Designing a nanobody against a MarR family regulator

The target is a MarR family transcriptional regulator from Thomasclavelia: MTDFINKISILIVRILIIGGKMANSLYYLLFKTAHTQRKKNIPFLKELNLAPGQPKVLRYLYEQKRECLQKDITKGCDIEPATVSIMLNKLESNGFIKRNYSEENKRNVYIQLTELGKITFLKWQAYLDEREDITLRDFSKEERKQFINYLERLYDALLKEE

The starting binder is a nanobody, numbered sequentially along its chain: QVQLQESGGGLVQPGGSLRLSCAASGFTFSGYYMNWVRQAPEKGLEWVSAISGNSEYRSYKDSVKGRFTVSRDNAKNTLYLQMNSLKPEDAAQYYCAKMDVRKLGGFDYRGQGTQVTVSS

Predicted complex (target, then binder):
């Protein structure tokens, strides 16, 4: 009896998660919202000669103050090594990054944004700022502030979980 | 209707400093990323620096990083470039440019520019 009741409770929780559309669960809303936003941005990525995922690499390189090894990008962006290698080849071909060798160790290839890479990242960031204003146009200044505060508190709570 | 007016250029010795200004009108200045670009004799147009509308993002050409500082005053519709430790290779006509993410090339510059000359 006790185990049956516990199994029913677990099943009810799983039904609510699967039916998030009906219950508008937080998990489902976060997933749908992020996914929809990414899809809306694909056409502009193509205008910049960028594929999905590449802006993440450009942002990482932009935020570093130094040249990076490919392994640093793999770890910092949480992207599989083979996928990073393909991305870097395309980014270099489009002139967004350059590879540098150390004279002392030619196996160490350092990755750096070009000036075109910096400008392209800034265009991407400017576009995102533009889209935020459009998407949130029906939100008041106070509603936007409160929404950001709630998301920050959620993020902090998730980070504190062990 | 977009107007950009650069000023503050001049003659300076190597190691000297200059502060460039760009007065903007005819558009919502705070809504756009702004850039400094330059052109030296017998050279093409060269990107120097960029700043976001709210100043959160600032970027520099590698050769000027640590020497130049871009800033803006949105209440005065004015863009600035503080240039320290000037070198002969910095001598050029300097222009400000509005960034337009939808435009080919991406920089909309319209002013006469301001001349920076560095000589010993």

All structures and binding effects here are a prediction model's plausible estimates, not measurements.

1. Problem: Only variants that improve predicted binding are worth keeping. Does Y33V/V101Q/G105S qualify? Binder Tyr33, in CDR1, lies against target Leu122, Gln125 and Ala126 and hydrogen-bonds to Asp129. In CDR3, Val101 contacts target Phe44 and Ala126, and Gly105 grazes target Lys123. Solution: It doesn't; predicted binding falls sharply, and the start remains the incumbent. No reliable pose emerges, perhaps because a ring is lost and a nonpolar contact turns polar.

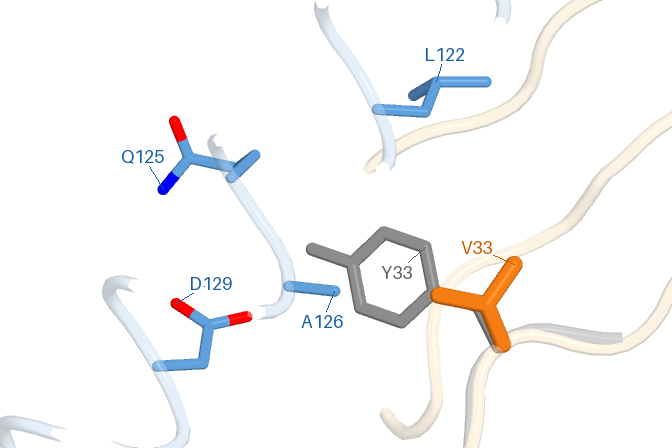
Y33V laid onto the incumbent's pose, with the old side chain gray, the new one orange, and target Leu122, Gln125, Ala126 and Asp129 blue. The close-ups each come from a single predicted structure, whose polar contacts are dashed; a bond that most other predictions lack is treated as absent in the text.

2. Problem: Is M99F harmful or helpful to the complex? Binder Met99, in CDR3, rests on Leu122 and Lys123 of a target helix. Solution: Very harmful, by prediction. The binder cannot be placed with confidence. In this sequence, a rigid ring may fit less easily than flexible methionine.

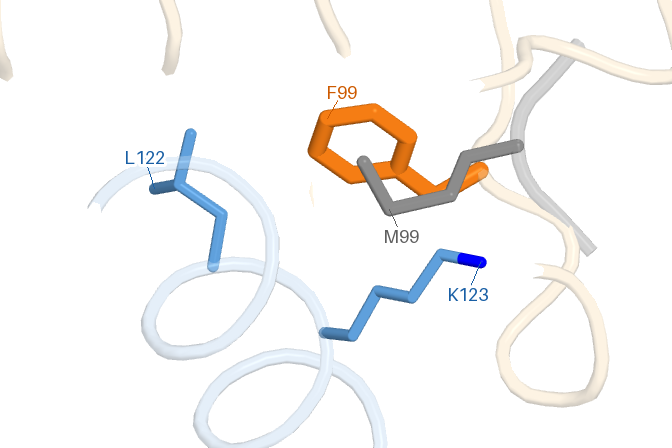
M99F beside target Leu122 and Lys123.

3. Problem: Is the target predicted to be bound less tightly after R102M? Binder Arg102, in CDR3, only brushes target Phe44 and Tyr127. Solution: Yes, far less tightly in the prediction, with no dependable pose. Such faint contacts do not explain so large a loss.

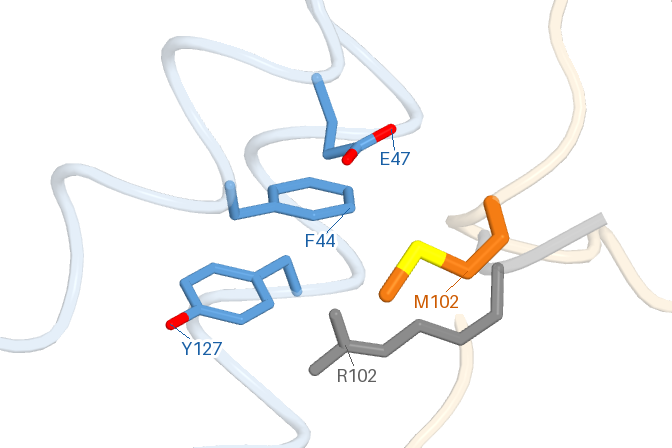
R102M near target Phe44, Glu47 and Tyr127.

4. Problem: If we introduce Y33N/G106D, should we expect the binder to improve? Binder Tyr33 spans the target helix from Leu122 to Asp129, and CDR3 Gly106 lightly touches target Lys123. Solution: No, expect a steep decline, with no convincing pose. Asparagine may be too short to replace the ring, though its effect is not isolated.

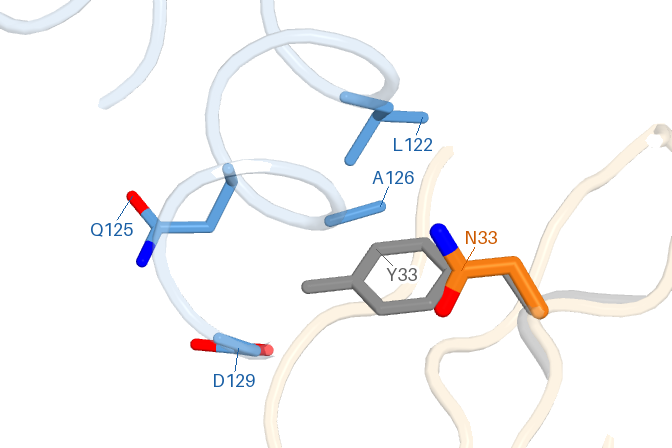
Y33N laid onto the incumbent's pose, beside target Leu122, Gln125, Ala126 and Asp129.

5. Problem: Does Y33F/K103R/G105Y qualify as an improvement? Binder Tyr33 hydrogen-bonds to target Asp129, while in CDR3 Lys103 has no lasting contact and Gly105 grazes target Lys123. Solution: It doesn't; predicted binding drops greatly, and no pose is trustworthy. The missing hydroxyl or the bulk replacing glycine could be responsible.

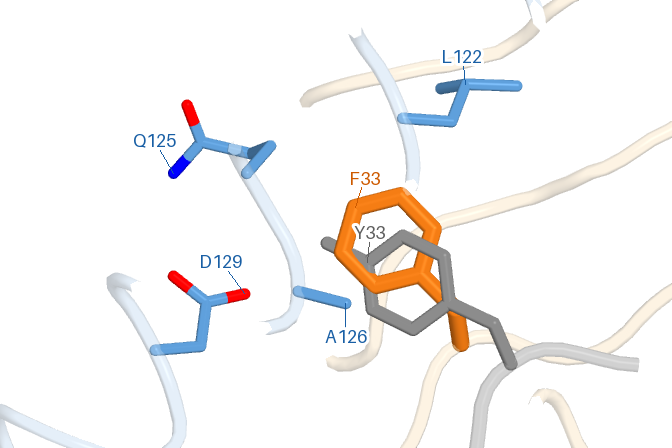
Y33F beside target Leu122, Gln125, Ala126 and Asp129.

6. Problem: Is R102Y harmful or helpful? It places a ring where binder Arg102 skims target Phe44 and Tyr127. Solution: Very harmful in the prediction, and the pose is uncertain. Both uncharged replacements fare badly, so arginine's charge may matter.

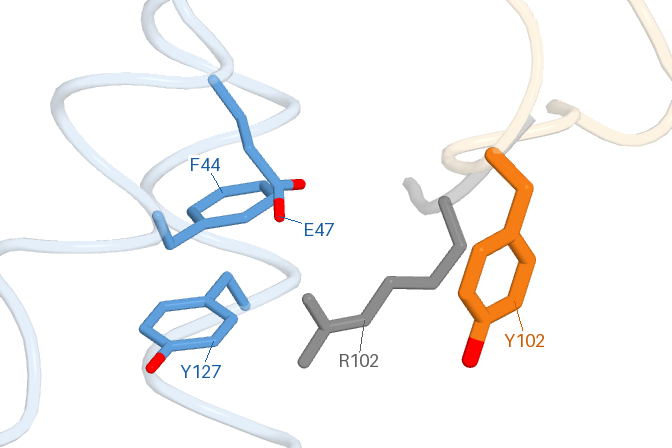
R102Y laid onto the incumbent's pose, near target Phe44, Glu47 and Tyr127.

7. Problem: Is the target expected to be bound less tightly after Y33I/S59Y/M99F? Binder Tyr33 and Met99 both lean on target Leu122, while CDR2 Ser59 brushes target Tyr62, Lys118 and Leu122. Solution: Yes, predicted binding is much weaker and the pose unresolved. M99F alone already fares badly, so the other substitutions cannot be judged separately.

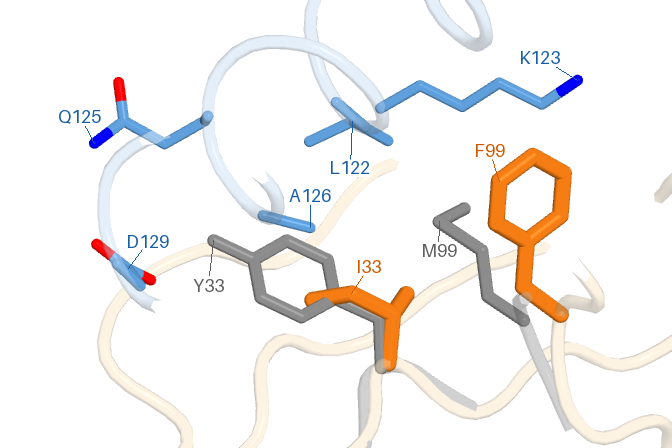
Y33I and M99F laid onto the incumbent's pose, near target Leu122, Lys123, Ala126 and Asp129.

8. Problem: Should we expect improvement from Y33H/R58T? Binder Tyr33 hydrogen-bonds to target Asp129, and CDR2 Arg58 makes a backbone hydrogen bond to target Tyr62. Solution: No, expect a decline, without a reliable pose. Histidine keeps a ring but may lack tyrosine's reach.

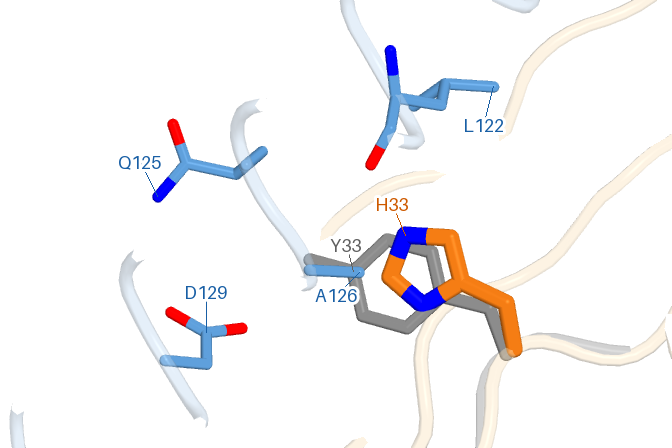
Y33H laid onto the incumbent's pose, beside target Leu122, Gln125, Ala126 and Asp129.

9. Problem: Does V101Y earn a place by improving predicted binding? Binder Val101 sits against target Phe44 and Ala126. Solution: It doesn't; computed binding goes down and the placement is uncertain. This largely nonpolar patch may accommodate tyrosine's hydroxyl poorly.

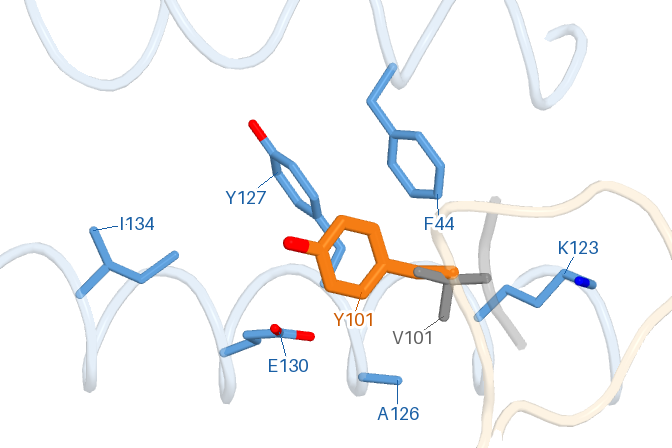
V101Y among target Phe44, Lys123, Ala126, Tyr127 and Glu130.

10. Problem: Is Y32K/R58I/M99F harmful or helpful? Binder Tyr32, in CDR1, has no stable contact, binder Arg58 bonds through its backbone to target Tyr62, and binder Met99 meets target Leu122 and Lys123. Solution: Helpful, by prediction, and this becomes the incumbent. Lys32 forms a salt bridge with target Glu130, Ile58 keeps the backbone bond, and Phe99 adds target Ala126. Binder Asp100 gains a backbone hydrogen bond to target Lys123. Since M99F alone is damaging, the new charge pair may steady a pose that accommodates the ring.

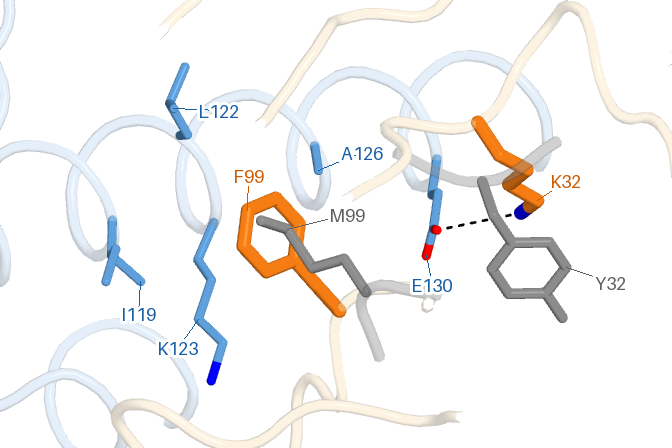
M99F and Y32K with target Ile119, Leu122, Lys123, Ala126 and Glu130.

11. Problem: Is the target predicted to be bound less tightly after Y57F/D100S? CDR2 Tyr57 rests on target Tyr62, and CDR3 Asp100 bonds to target Lys123. Solution: No, about equally tightly as modelled, so the incumbent stays. Phe57 contacts target Tyr62 and Leu122, and Ser100 keeps the bond, presumably because it uses the backbone. Elsewhere, gains and losses may cancel: binder Tyr33 regains its bond to target Asp129, while binder Val101 leaves target Phe44.

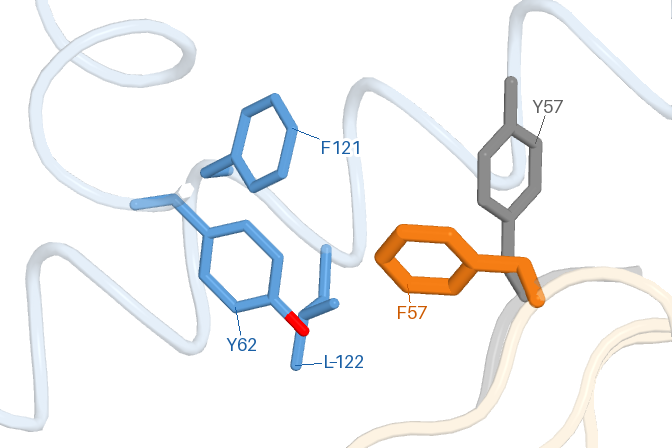
Y57F, with the old binder laid onto the new pose, near target Tyr62, Phe121 and Leu122.

12. Problem: If we introduce V101F, should we expect the binder to improve? In the incumbent, Val101 contacts only target Phe44. Solution: Yes, improvement is expected, and V101F is carried forward. Phe101 reaches target Phe44, Lys123, Ala126, Tyr127 and Glu130. Binder Tyr33 gains hydrogen bonds to target Asp129 and Glu130 but leaves Leu122. A larger nonpolar side chain probably fills space that valine leaves empty. The contrast with V101Y could reflect the hydroxyl or the different incumbent.

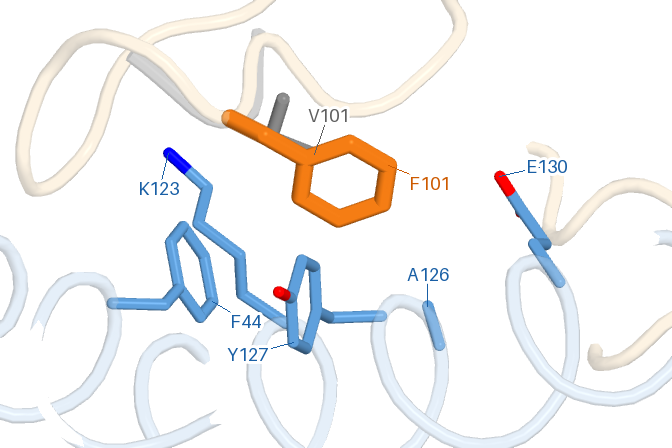
V101F among target Phe44, Lys123, Ala126, Tyr127 and Glu130.

13. Problem: Does G53H/F101M qualify as an improvement? CDR2 Gly53 has no lasting contact, while binder Phe101 covers the target patch between Phe44 and Glu130. Solution: It qualifies; predicted binding rises, making this the incumbent. His53 settles against target Asp129, and Met101 keeps the ring's partners except Glu130. Binder Tyr33 recovers target Leu122 but loses its backbone bond to Glu130, and binder Leu104 reaches target Asn49. Histidine's added surface, methionine's flexibility or both may help.

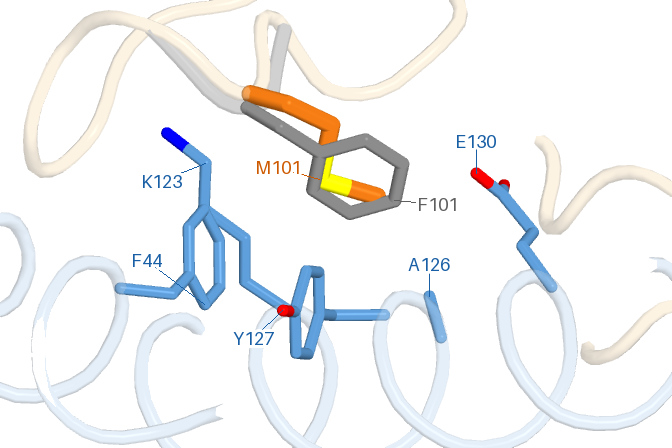
F101M among target Phe44, Lys123, Ala126, Tyr127 and Glu130.

14. Problem: Is Y33Q/L104Y/G106D harmful or helpful? Binder Tyr33 covers target Leu122, Gln125, Ala126 and Asp129. In CDR3, Leu104 meets target Leu48 and Asn49, and Gly106 grazes target Lys123. Solution: Very harmful, as modelled. Gln33 retains only target Leu122 and Ala126, Tyr104 shifts to target Phe44 and Glu47, and Asp106 finds no steady partner. Binder Phe99, Asp100 and Met101 each lose a contact, suggesting that the disturbance spreads through CDR3.

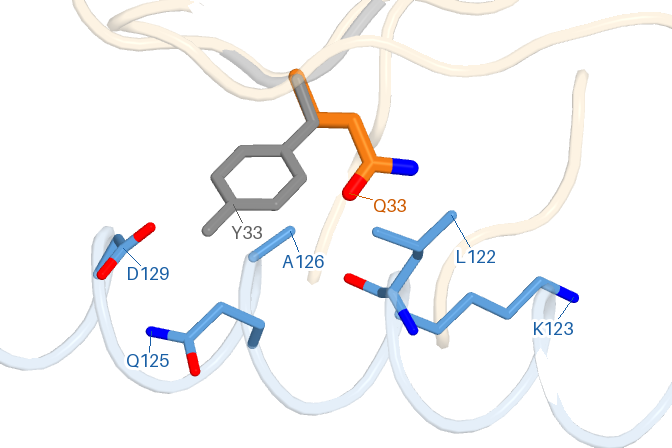
Y33Q beside target Leu122, Gln125, Ala126 and Asp129.

15. Problem: Is the target expected to be bound less tightly after Y57K/S59T? Binder Tyr57 hydrogen-bonds to target Arg59 and lies against Tyr62, Leu122 and Gln125. Binder Ser59 hydrogen-bonds to target Tyr62. Solution: Yes, less tightly by prediction. Lys57 merely skims the surface, and Thr59 contacts target Tyr62 and Leu122 without the hydrogen bond. Losing the ring and both bonds probably outweighs that packing.

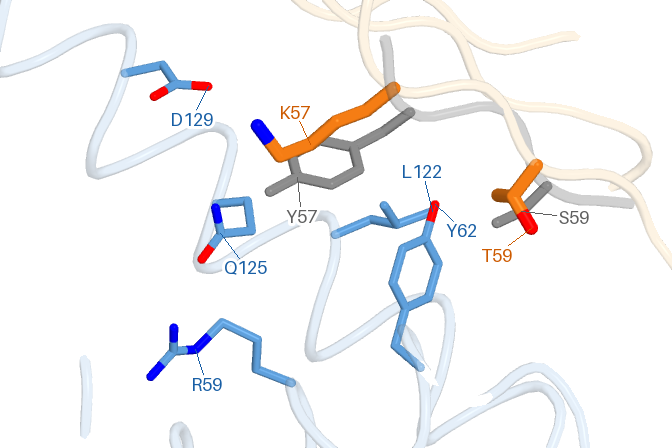
Y57K and S59T with target Arg59, Tyr62, Leu122 and Gln125.

16. Problem: Should we expect improvement from K32Y/H53R? Binder Lys32 forms a salt bridge with target Glu130, and binder His53 rests on target Asp129. Solution: No, expect no meaningful change, and the incumbent stays. Tyr32 touches target Glu130 without pairing charges. Arg53 keeps target Asp129, hydrogen-bonds to its backbone and forms a salt bridge with Asp133. One bridge may compensate for the other.

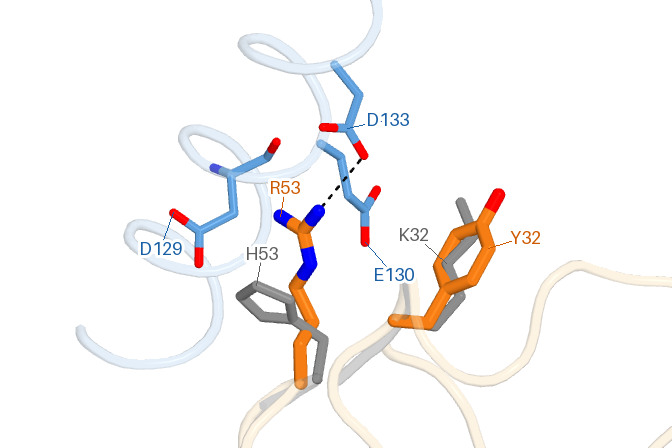
H53R and K32Y with target Asp129, Glu130 and Asp133.

17. Problem: Does Y57S/G105E/G106W earn a place? Binder Tyr57 engages target Arg59, Tyr62, Leu122 and Gln125, while both CDR3 glycines brush target Lys123. Solution: It doesn't; predicted binding falls steeply. Ser57 hydrogen-bonds to target Tyr62, Glu105 makes a backbone bond to target Lys123, and Trp106 covers target Phe44, Glu47, Leu48 and Lys123. These gains apparently cannot offset losing tyrosine's packing and contacts made by binder Tyr33, Asp100 and Met101.

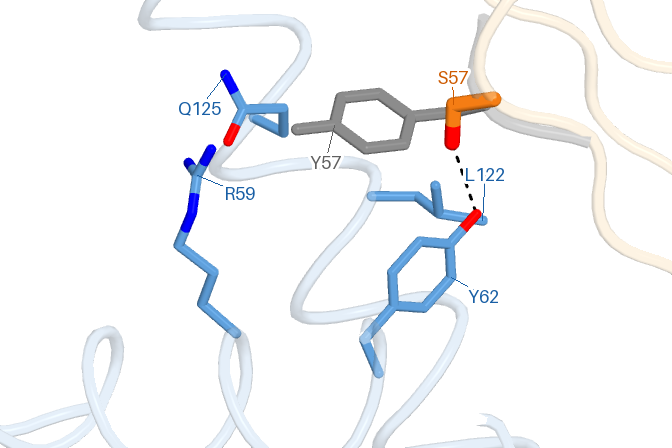
Y57S beside target Arg59, Tyr62, Leu122 and Gln125.

18. Problem: Is Y33A/H53A/M101V harmful or helpful? Binder Tyr33 lies along the target helix and shares Asp129 with binder His53, while binder Met101 contacts target Phe44, Lys123, Ala126 and Tyr127. Solution: Very harmful in the prediction. Ala33 scarcely reaches target Ala126, Ala53 has no stable partner, and Val101 keeps only target Phe44. Shortening all three probably leaves the interface underfilled.

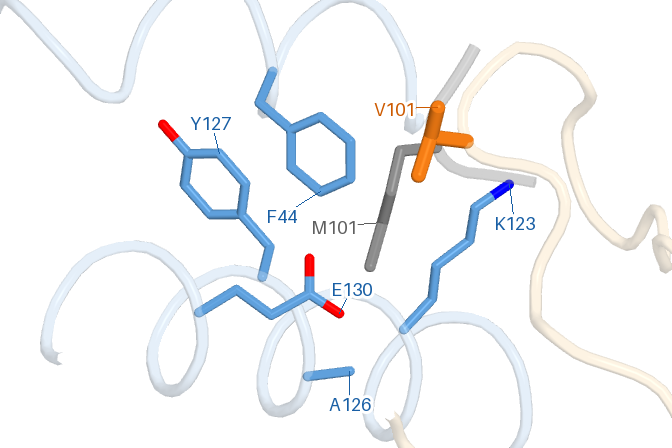
M101V among target Phe44, Lys123, Ala126, Tyr127 and Glu130.

The best design overall, from trial 13, carries Y32K/G53H/R58I/M99F/V101M and is predicted to bind far better than the start: QVQLQESGGGLVQPGGSLRLSCAASGFTFSGKYMNWVRQAPEKGLEWVSAISHNSEYISYKDSVKGRFTVSRDNAKNTLYLQMNSLKPEDAAQYYCAKFDMRKLGGFDYRGQGTQVTVSS

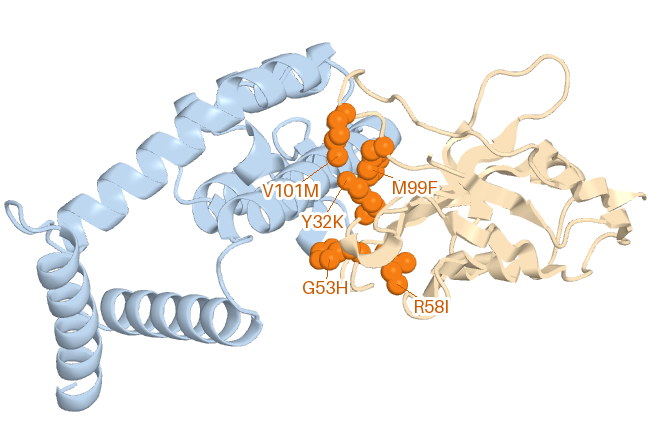
The final complex, with the target pale blue, the binder pale orange and side chains that differ from the start as orange spheres.

The predictions favor a binder that covers the target helix from Lys118 to Glu130 and reaches the flanking Phe44 and Tyr62. Binder position 101 suits a sizeable nonpolar side chain, methionine or phenylalanine, while Phe99 is favored only alongside Lys32 and Ile58. The target's acidic Asp129, Glu130 and Asp133 appear to welcome a positive charge at binder position 32 or 53. Tyrosines at binder positions 33 and 57 combine broad packing with hydrogen bonds, although phenylalanine seems tolerable at 57. Framework Lys61 and Asp62, never varied, pair with target Glu115 and Lys118.

The predictions argue against methionine or tyrosine in place of binder Arg102, and against polar groups at 101. They also disfavor replacing binder Tyr33, removing the ring at 57 or enlarging Gly105 and Gly106, though those substitutions appear only in combination with others.